User: The target is a thioredoxin-like fold protein from Leotiomyceta, possibly one domain of a larger protein. Its sequence is: MFSMPRSLDVITLFHNPSLRSSIRALDLLKRASALAQESSSGMTFNDAEPNSETSSKNIPVPGNEFELEVTTKPPTEDQLNNIFDYLGATAAIPGKPSEIVQGARDREEAIRKVMADGSKFIRPVVVDWSNGKAVLGGNESLIIRMLKELPQ

The starting design is a 90-residue minibinder: MSEEERRRQYRELREYLRKQYPRIQAKRSREEKLKKLREFFEWLREEAGPFLSSPFSEENKPIVEEIRKILEKFRRLEKRLKEEERRERQ

In silico complex, binder last:
């Protein structure tokens, strides 16, 4: 018998600092990350949820601690392929190439466009690489769901 | 180890591998990816490899084959990255 190595899930925000939806997504993710770290370090330190109305906003308690990566760089080819795989696998929210990359009709064209001009990638996008989930457009409800579903 | 414990171990290994592959592929630099792959193959050799090398029942054949296919993805990724590294040095 053997045990699996432990590692934190990484959630990446492909950020557009010019968009309010992206700024809100960043704020949500930063606060959630801090809350998860605080809960993990104290276990029951702020266990009672300092009140259901913690702070000025209803910030979710993530299912586990995670590492937040924020970048304004476009995705690499590998990252973009993963994003397409994640969105294509979700029957409830299938992603069209043009919703991910401006003017793209299929994945091959989308990859070529982003590799040639990273500004064609439509941000914000939030990705959980470990669990194969991606959220387009900074949809806060879906981001909250992603965070609550983080497994141990 | 009982057969039930072995099946559980196979399922846990499959789940770990499915998550670990995209974690490595999501690293932005080739250097980071190769570092993670080195750590992964060291762990595989010392921890999971002996388990995978032992005999298995026909009931477990499908999951063992799935695991082997995922491991081949790791090996192909490593090969691709080392080939790219060699081209950049030339």
């Amino acid at each position: 018998m053997f045990s699996m190595p432990r590692s934190l899930d990484v959630i990446t925000l492909f950020h557009n600092p010019s968009l309010r939806s992206s700024i809100r997504a960043l704020d949500l993710l930063k606060r959630a990350s801090a809350l998860a770290q605080e809960s993990s370090s104290g276990m029951t330190f702020n266990d009672a949820e300092p009140n259901s109305e913690t702070s000025s906003k209803n910030i979710p308690v993530p299912g586990n601690e995670f590492e937040l990566e924020v970048t304004t760089k476009p995705p690499t080819e590998d990252q973009l392929n993963n994003i397409f795989d994640y969105l294509g696998a979700t029957a409830a929210i299938p992603g069209k190439p043009s919703e991910i990359v401006q003017g793209a009709r299929d994945r091959e064209e989308a990859i070529r466009k982003v590799m040639a001009d990273g500004s064609k990638f439509i941000r914000p996008v939030v990705v959980d690489w470990s669990n194969g989930k991606a959220v387009l457009g900074g949809n806060e409800s879906l981001i909250i769901r992603m965070l609550k579903e983080l497994p141990q | 180890m009982s057969e039930e414990e072995r099946r559980r171990q196979y399922r846990e290994l499959r789940e770990y591998l499915r998550k670990q592959y995209p974690r490595i592929q999501a690293k932005r630099s080739r250097e980071e990816k190769l570092k993670k792959l080195r750590e992964f193959f060291e762990w595989l050799r010392e921890e999971a490899g002996p388990f995978l090398s032992s005999p298995f029942s026909e009931e477990n054949k499908p999951i063992v084959e799935e695991i082997r296919k995922i491991l081949e993805k790791f090996r192909r990724l490593e090969k691709r990255l080392k080939e790219e590294e060699r081209r950049e040095r030339q």

Where does it sit on the target?

Model: The site takes in the target's N-terminal loop, including F2, M4, P5 and D9, the strand residues V10 and E69, a loop from K73 to T76, and helical residues such as D78, Q79, W129 and S130. All structures and effects here come from a model's predictions of the interface, and none has been confirmed by experiment.

User: Each trial tests a binder mutation against the baseline, the best design up to that point. What does R23M do in helix 1?

Model: It ranks better and becomes the baseline. R23 hydrogen bonds to target S7 and S130 and forms a salt bridge with D9. Methionine gives up those bonds and lies against D9, V10 and S130, while binder Q20 takes up a hydrogen bond to S7 and P22 meets W129. A flexible nonpolar chain seems to suit the surface near V10.

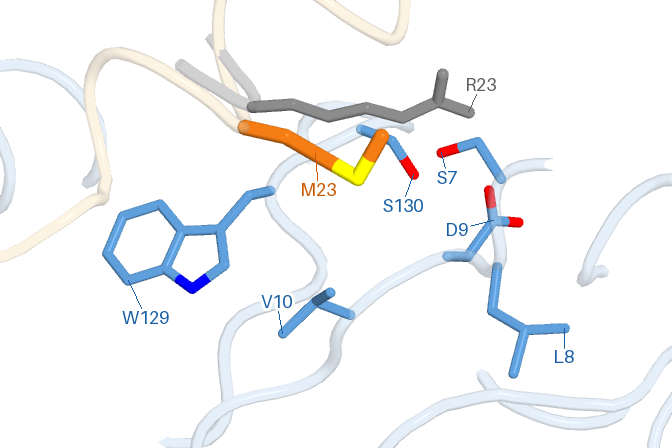
R23M near target D9, V10 and S130, with the old side chain gray, the new one orange and target residues blue. Each close-up shows one of several predicted models, with close polar atoms joined by dashes; the text goes by what most predictions agree on, which may be fewer bonds.

User: With M23 in place, how does Y16I fare in the same helix?

Model: The model makes it less likely to bind. Y16 rests against target M4 and P5, whereas isoleucine only grazes F2 and M4. Binder E12 replaces Q9 in hydrogen bonding to the F2 backbone. The shorter, branched chain probably cannot cover what the ring does.

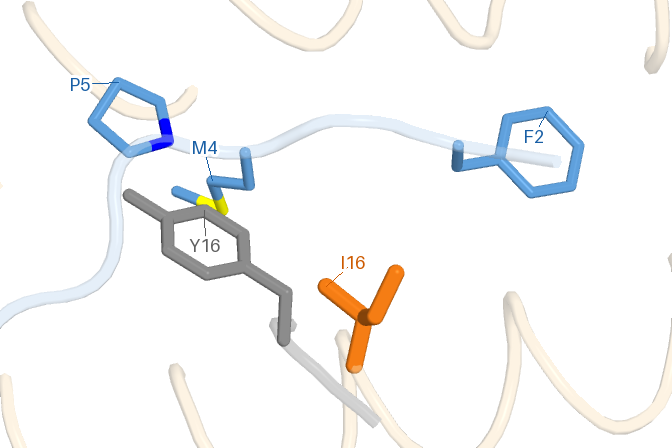
Y16I with target F2, M4 and P5.

User: What about F51I, in helix 2?

Model: It is predicted to weaken binding greatly. Both side chains touch target F2, but the mutant loses binder A48's contact with F2 and Q9's hydrogen bond to its backbone. An aromatic ring may hold F2 where these neighbors can reach it, which a hydrophobic chain alone does not ensure.

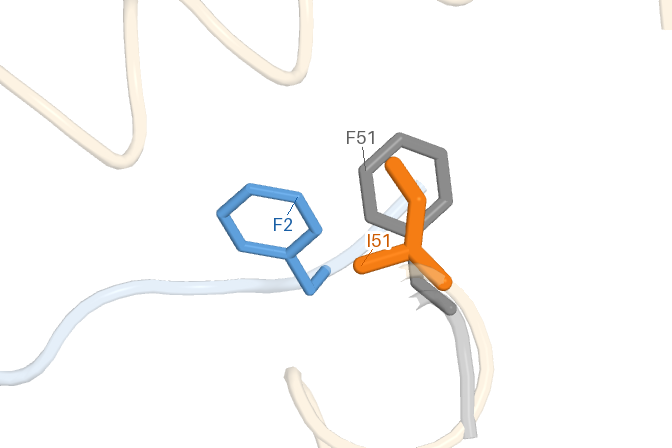
F51I beside target F2, with the old binder laid onto the new pose.

User: And L13Q, in helix 1?

Model: That ranks far worse. L13 nestles against target F2 and M4, and with glutamine the model cannot place the binder reliably, so there are no new contacts to read. A polar amide is plausibly costly between these hydrophobic side chains.

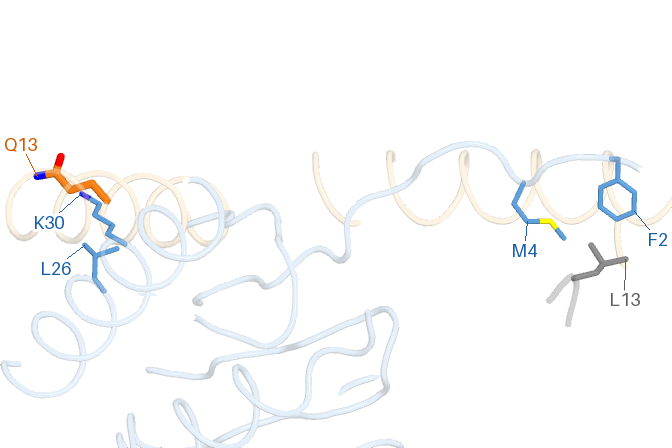
L13Q laid onto the earlier design's pose, with target F2, M4, L26 and K30.

User: R28 is in the loop after helix 1. What happens with R28I?

Model: The design ranks worse. Although R28 sits near the like-charged target K73, it lies along K73 and T76 and hydrogen bonds to Q79 and the P74 backbone. Isoleucine touches E69 instead, and binder K19's salt bridge with D9 is among the losses elsewhere. Arginine's hydrogen bonds appear to outweigh any repulsion.

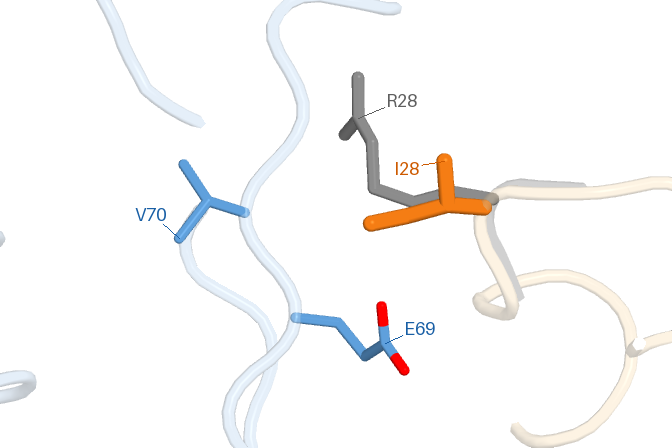
R28I near target E69 and V70, with the old binder laid onto the new pose.

User: How does Q25E, late in helix 1, compare?

Model: The ranking is about the same, so the baseline stays. Q25 only brushes target D78 and N82. Glutamate gains a hydrogen bond to T76 but brings its negative charge near D78, and the gains and losses may cancel.

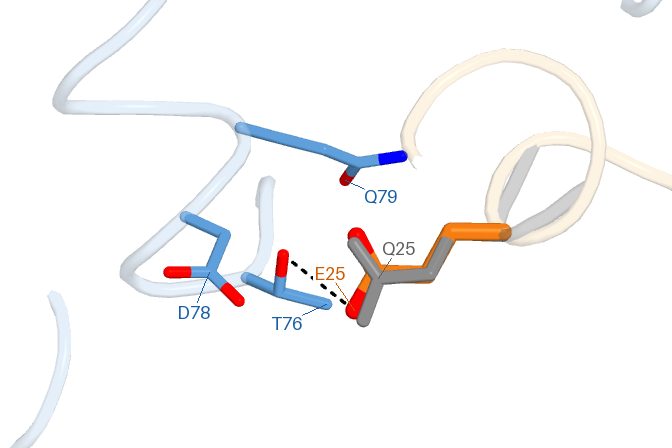
Q25E with target T76, D78 and Q79, the old binder laid onto the new pose.

User: And Q25N at the same position?

Model: By the model, it is less likely to bind. Asparagine is as loosely engaged as glutamine, skimming target T76, D78 and Q79. Farther away, binder Q9 loses F2 and L13 loses M4. The local contacts do not explain the drop.

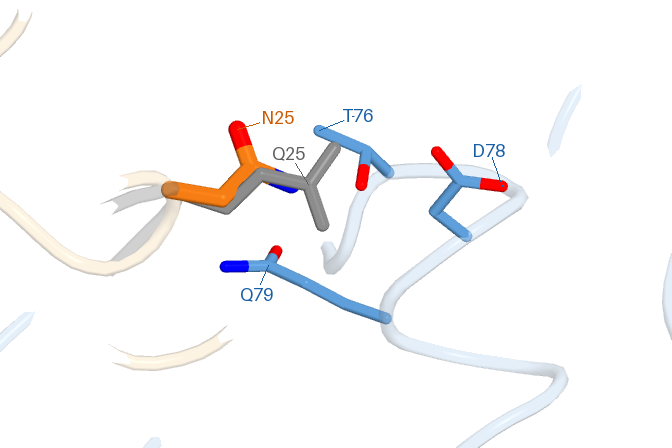
Q25N with target T76, D78 and Q79, the old binder laid onto the new pose.

User: What does A26G do, one residue along?

Model: It is predicted to weaken binding. The backbone hydrogen bond to target Q79 survives, but alanine's methyl contact with W129 goes, as does binder R28's hydrogen bond to Q79. Glycine leaves W129 less covered and may also loosen the end of the helix.

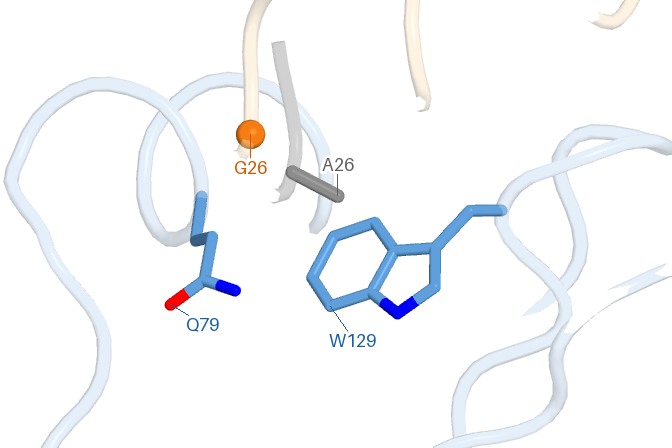
A26G with target Q79 and W129.

User: How about W43F, in helix 2?

Model: It ranks far worse. Phenylalanine still meets target F2, M4 and P5, but it lacks the ring NH with which tryptophan hydrogen bonds to the S3 backbone. Binder A48 also loses F2. Either that bond or the larger ring could matter, and this trial cannot separate them.

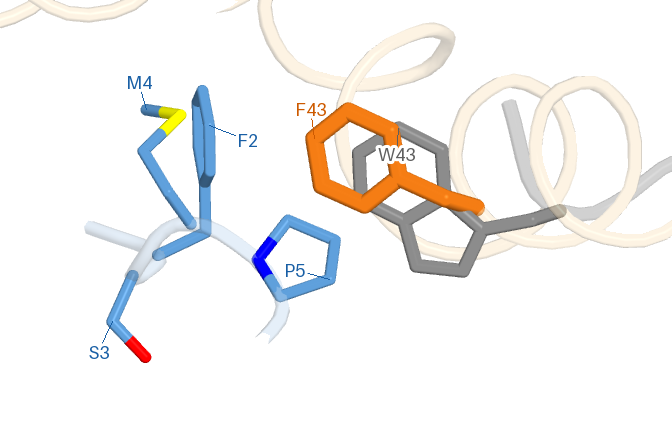
W43F with target F2, S3, M4 and P5.

User: Back at position 13, what is the result for L13K?

Model: The mutant ranks worse. Lysine keeps leucine's contact with target M4 but not with F2. Binder W43 also loses F2, and Q9 loses its hydrogen bond there. Lysine's hydrocarbon stem may partly stand in for leucine, while its charged tip suits this hydrophobic cluster poorly.

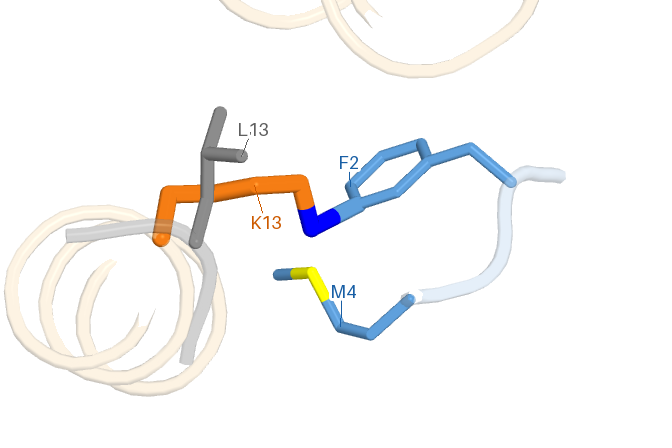
L13K with target F2 and M4.

User: What does R80Y do in helix 3?

Model: It makes the design less likely to bind, by the model. R80 forms a salt bridge with target D78, while tyrosine finds no lasting contact with the target. Binder K33's bridge to D78 disappears too, suggesting that this acidic spot favors positive partners.

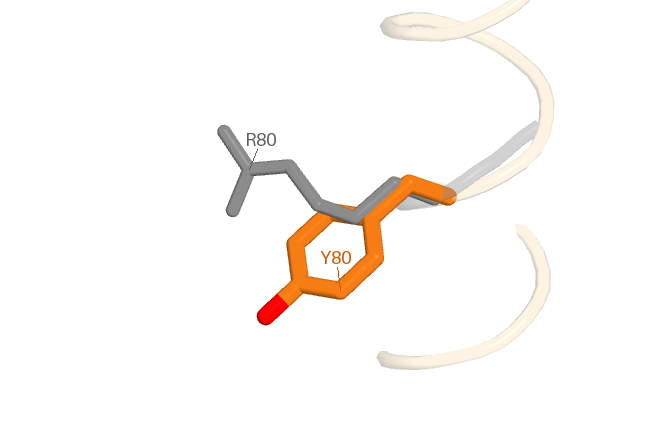
R80Y, with the old binder laid onto the new pose and no target residue close enough to draw.

User: And L13N?

Model: The prediction is much weaker binding. In place of leucine's contacts with target F2 and M4, the model offers no trustworthy arrangement of the complex. Asparagine is close to leucine in size, so taken with glutamine and lysine, it points to polarity as the problem.

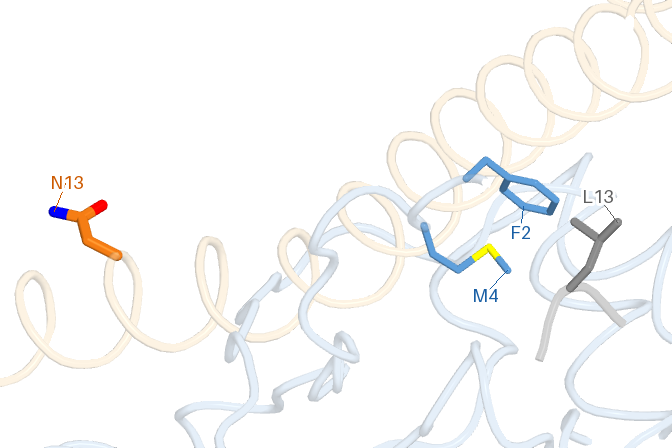
L13N laid onto the earlier design's pose, with target F2 and M4.

User: What comes of M23A?

Model: It ranks far worse. Methionine lies against target D9, V10 and S130, while alanine hardly reaches V10, W129 or S130. The salt bridges from binder K19 to D9 and K33 to D78 also go. With arginine in between, the position seems to need length first and to prefer that length nonpolar.

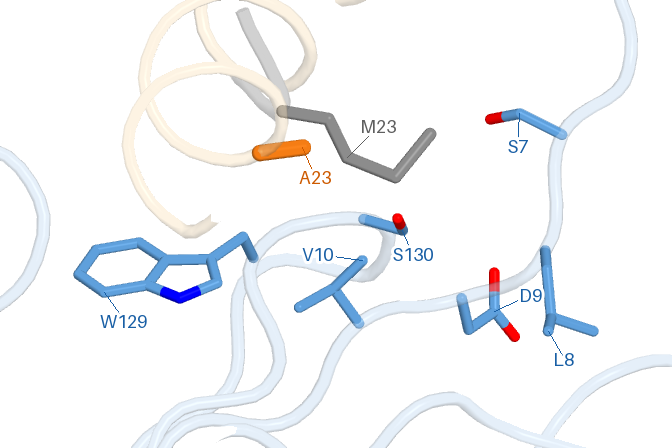
M23A with target D9, V10, W129 and S130.

User: How does E47F, in helix 2, turn out?

Model: Predicted binding is essentially unchanged, and E47 stays. Glutamate only skims target F2, and phenylalanine makes a fuller contact, but binder K19 loses its salt bridge with D9. That may offset the gain, or F2 may already be well enough enclosed.

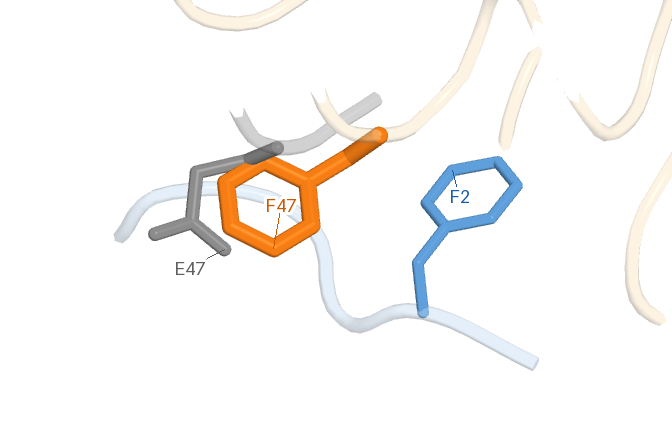
E47F beside target F2.

User: What about K33R, also in helix 2?

Model: It ranks worse. K33 forms a salt bridge with target D78, whereas arginine makes only glancing contact with T76. Nearby, binder Q25 takes over the backbone hydrogen bond to Q79 from A26. The charge is the same, so the bulkier end group may simply fit less well.

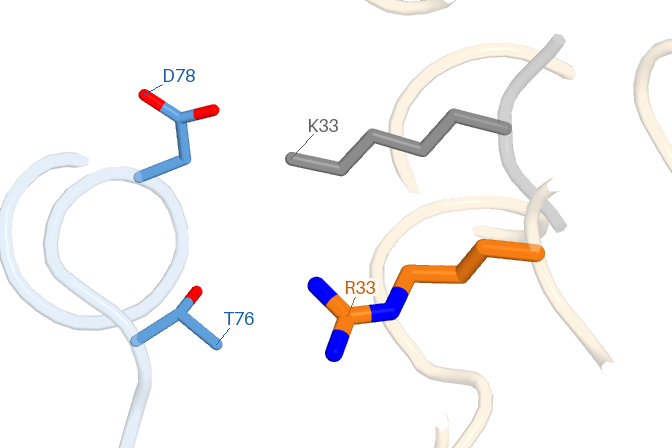
K33R with target T76 and D78.

User: Returning to position 26, what does A26K do?

Model: It is predicted to strengthen binding greatly, and it joins M23 in the baseline. Lysine keeps alanine's contact with target W129 and the backbone hydrogen bond to Q79, then adds contact with V10 and a salt bridge with E69. Binder M23 loses touch with S130. The fit looks complementary, with a hydrocarbon stem along hydrophobic residues and a positive tip at an acid.

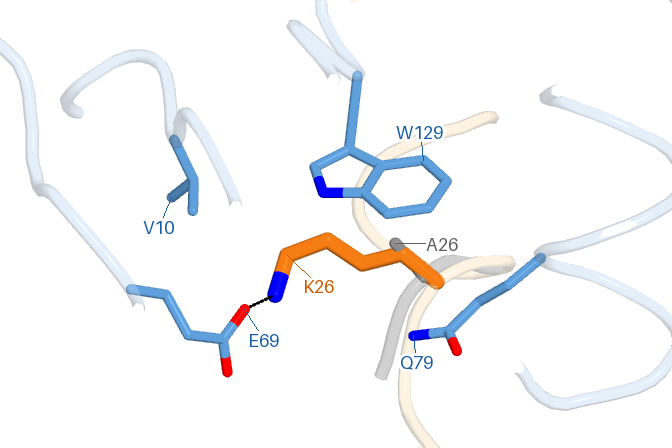
A26K with target V10, E69, Q79 and W129.

User: On that baseline, how does Y16V fare?

Model: The model finds it far less likely to bind. Tyrosine covers target M4 and P5, but with valine no dependable placement emerges. As with isoleucine, a small branched side chain seems a poor substitute for the broad ring, and helices also tend to disfavor such branching.

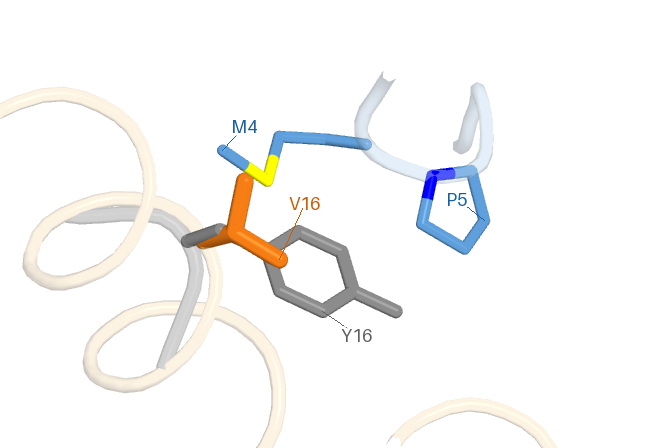
Y16V laid onto the earlier design's pose, with target M4 and P5.

User: And P22G, in helix 1?

Model: It ranks worse. Proline's ring sits against target W129, while glycine scarcely meets W129 or S130. Binder K19 shifts from D9 and S130 to S7, losing its salt bridge. Proline probably contributes both nonpolar surface and a rigid local shape.

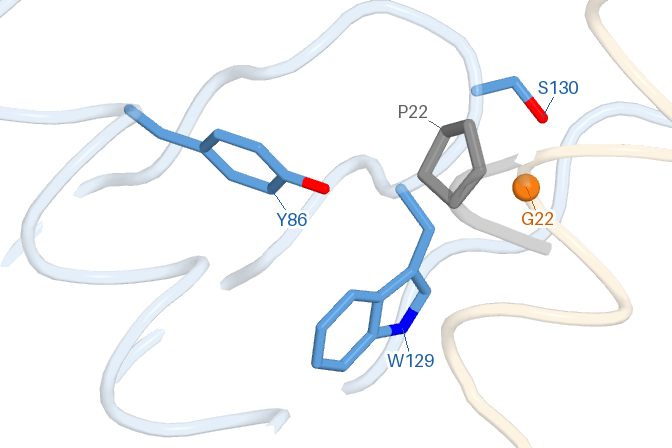
P22G with target Y86, W129 and S130.

User: Which design is the best overall?

Model: The one carrying R23M and A26K, which ranks far better than the start and has a confidently modelled interface. Its sequence is: MSEEERRRQYRELREYLRKQYPMIQKKRSREEKLKKLREFFEWLREEAGPFLSSPFSEENKPIVEEIRKILEKFRRLEKRLKEEERRERQ

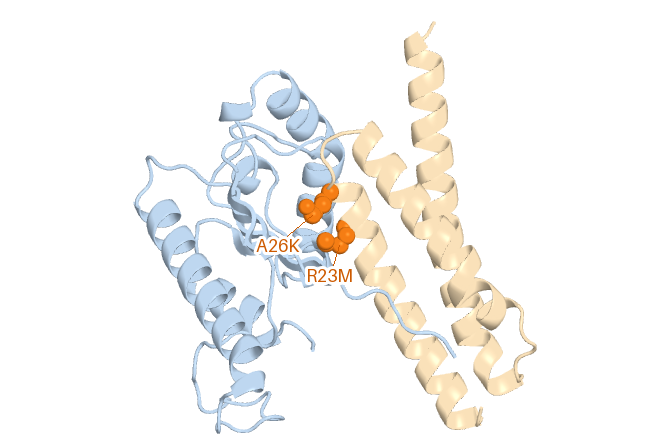
The final complex, with the target pale blue, the binder pale orange and the side chains at positions 23 and 26 as orange spheres.

User: What does this target want from a binder?

Model: The predictions favor a hydrophobic cradle for target F2, M4 and P5, built from binder L13 and the aromatic Y16, W43 and F51. They disfavor polar or charged residues at 13 and smaller side chains at the aromatic positions, while an extra ring at 47 brings no clear gain.

Around target V10 and W129, they favor proline at binder position 22, a long nonpolar chain at 23, and lysine at 26, which also reaches E69. Glycine at 22 or 26 and alanine at 23 are best avoided.

At the polar end of the site, they favor keeping binder R28 for its hydrogen bonds to target P74 and Q79, with K33 and R80 facing D78. Position 25 accepts glutamine or glutamate but does worse with asparagine. Even similar side chains need care, since arginine at 33 keeps the charge yet loses the modelled salt bridge.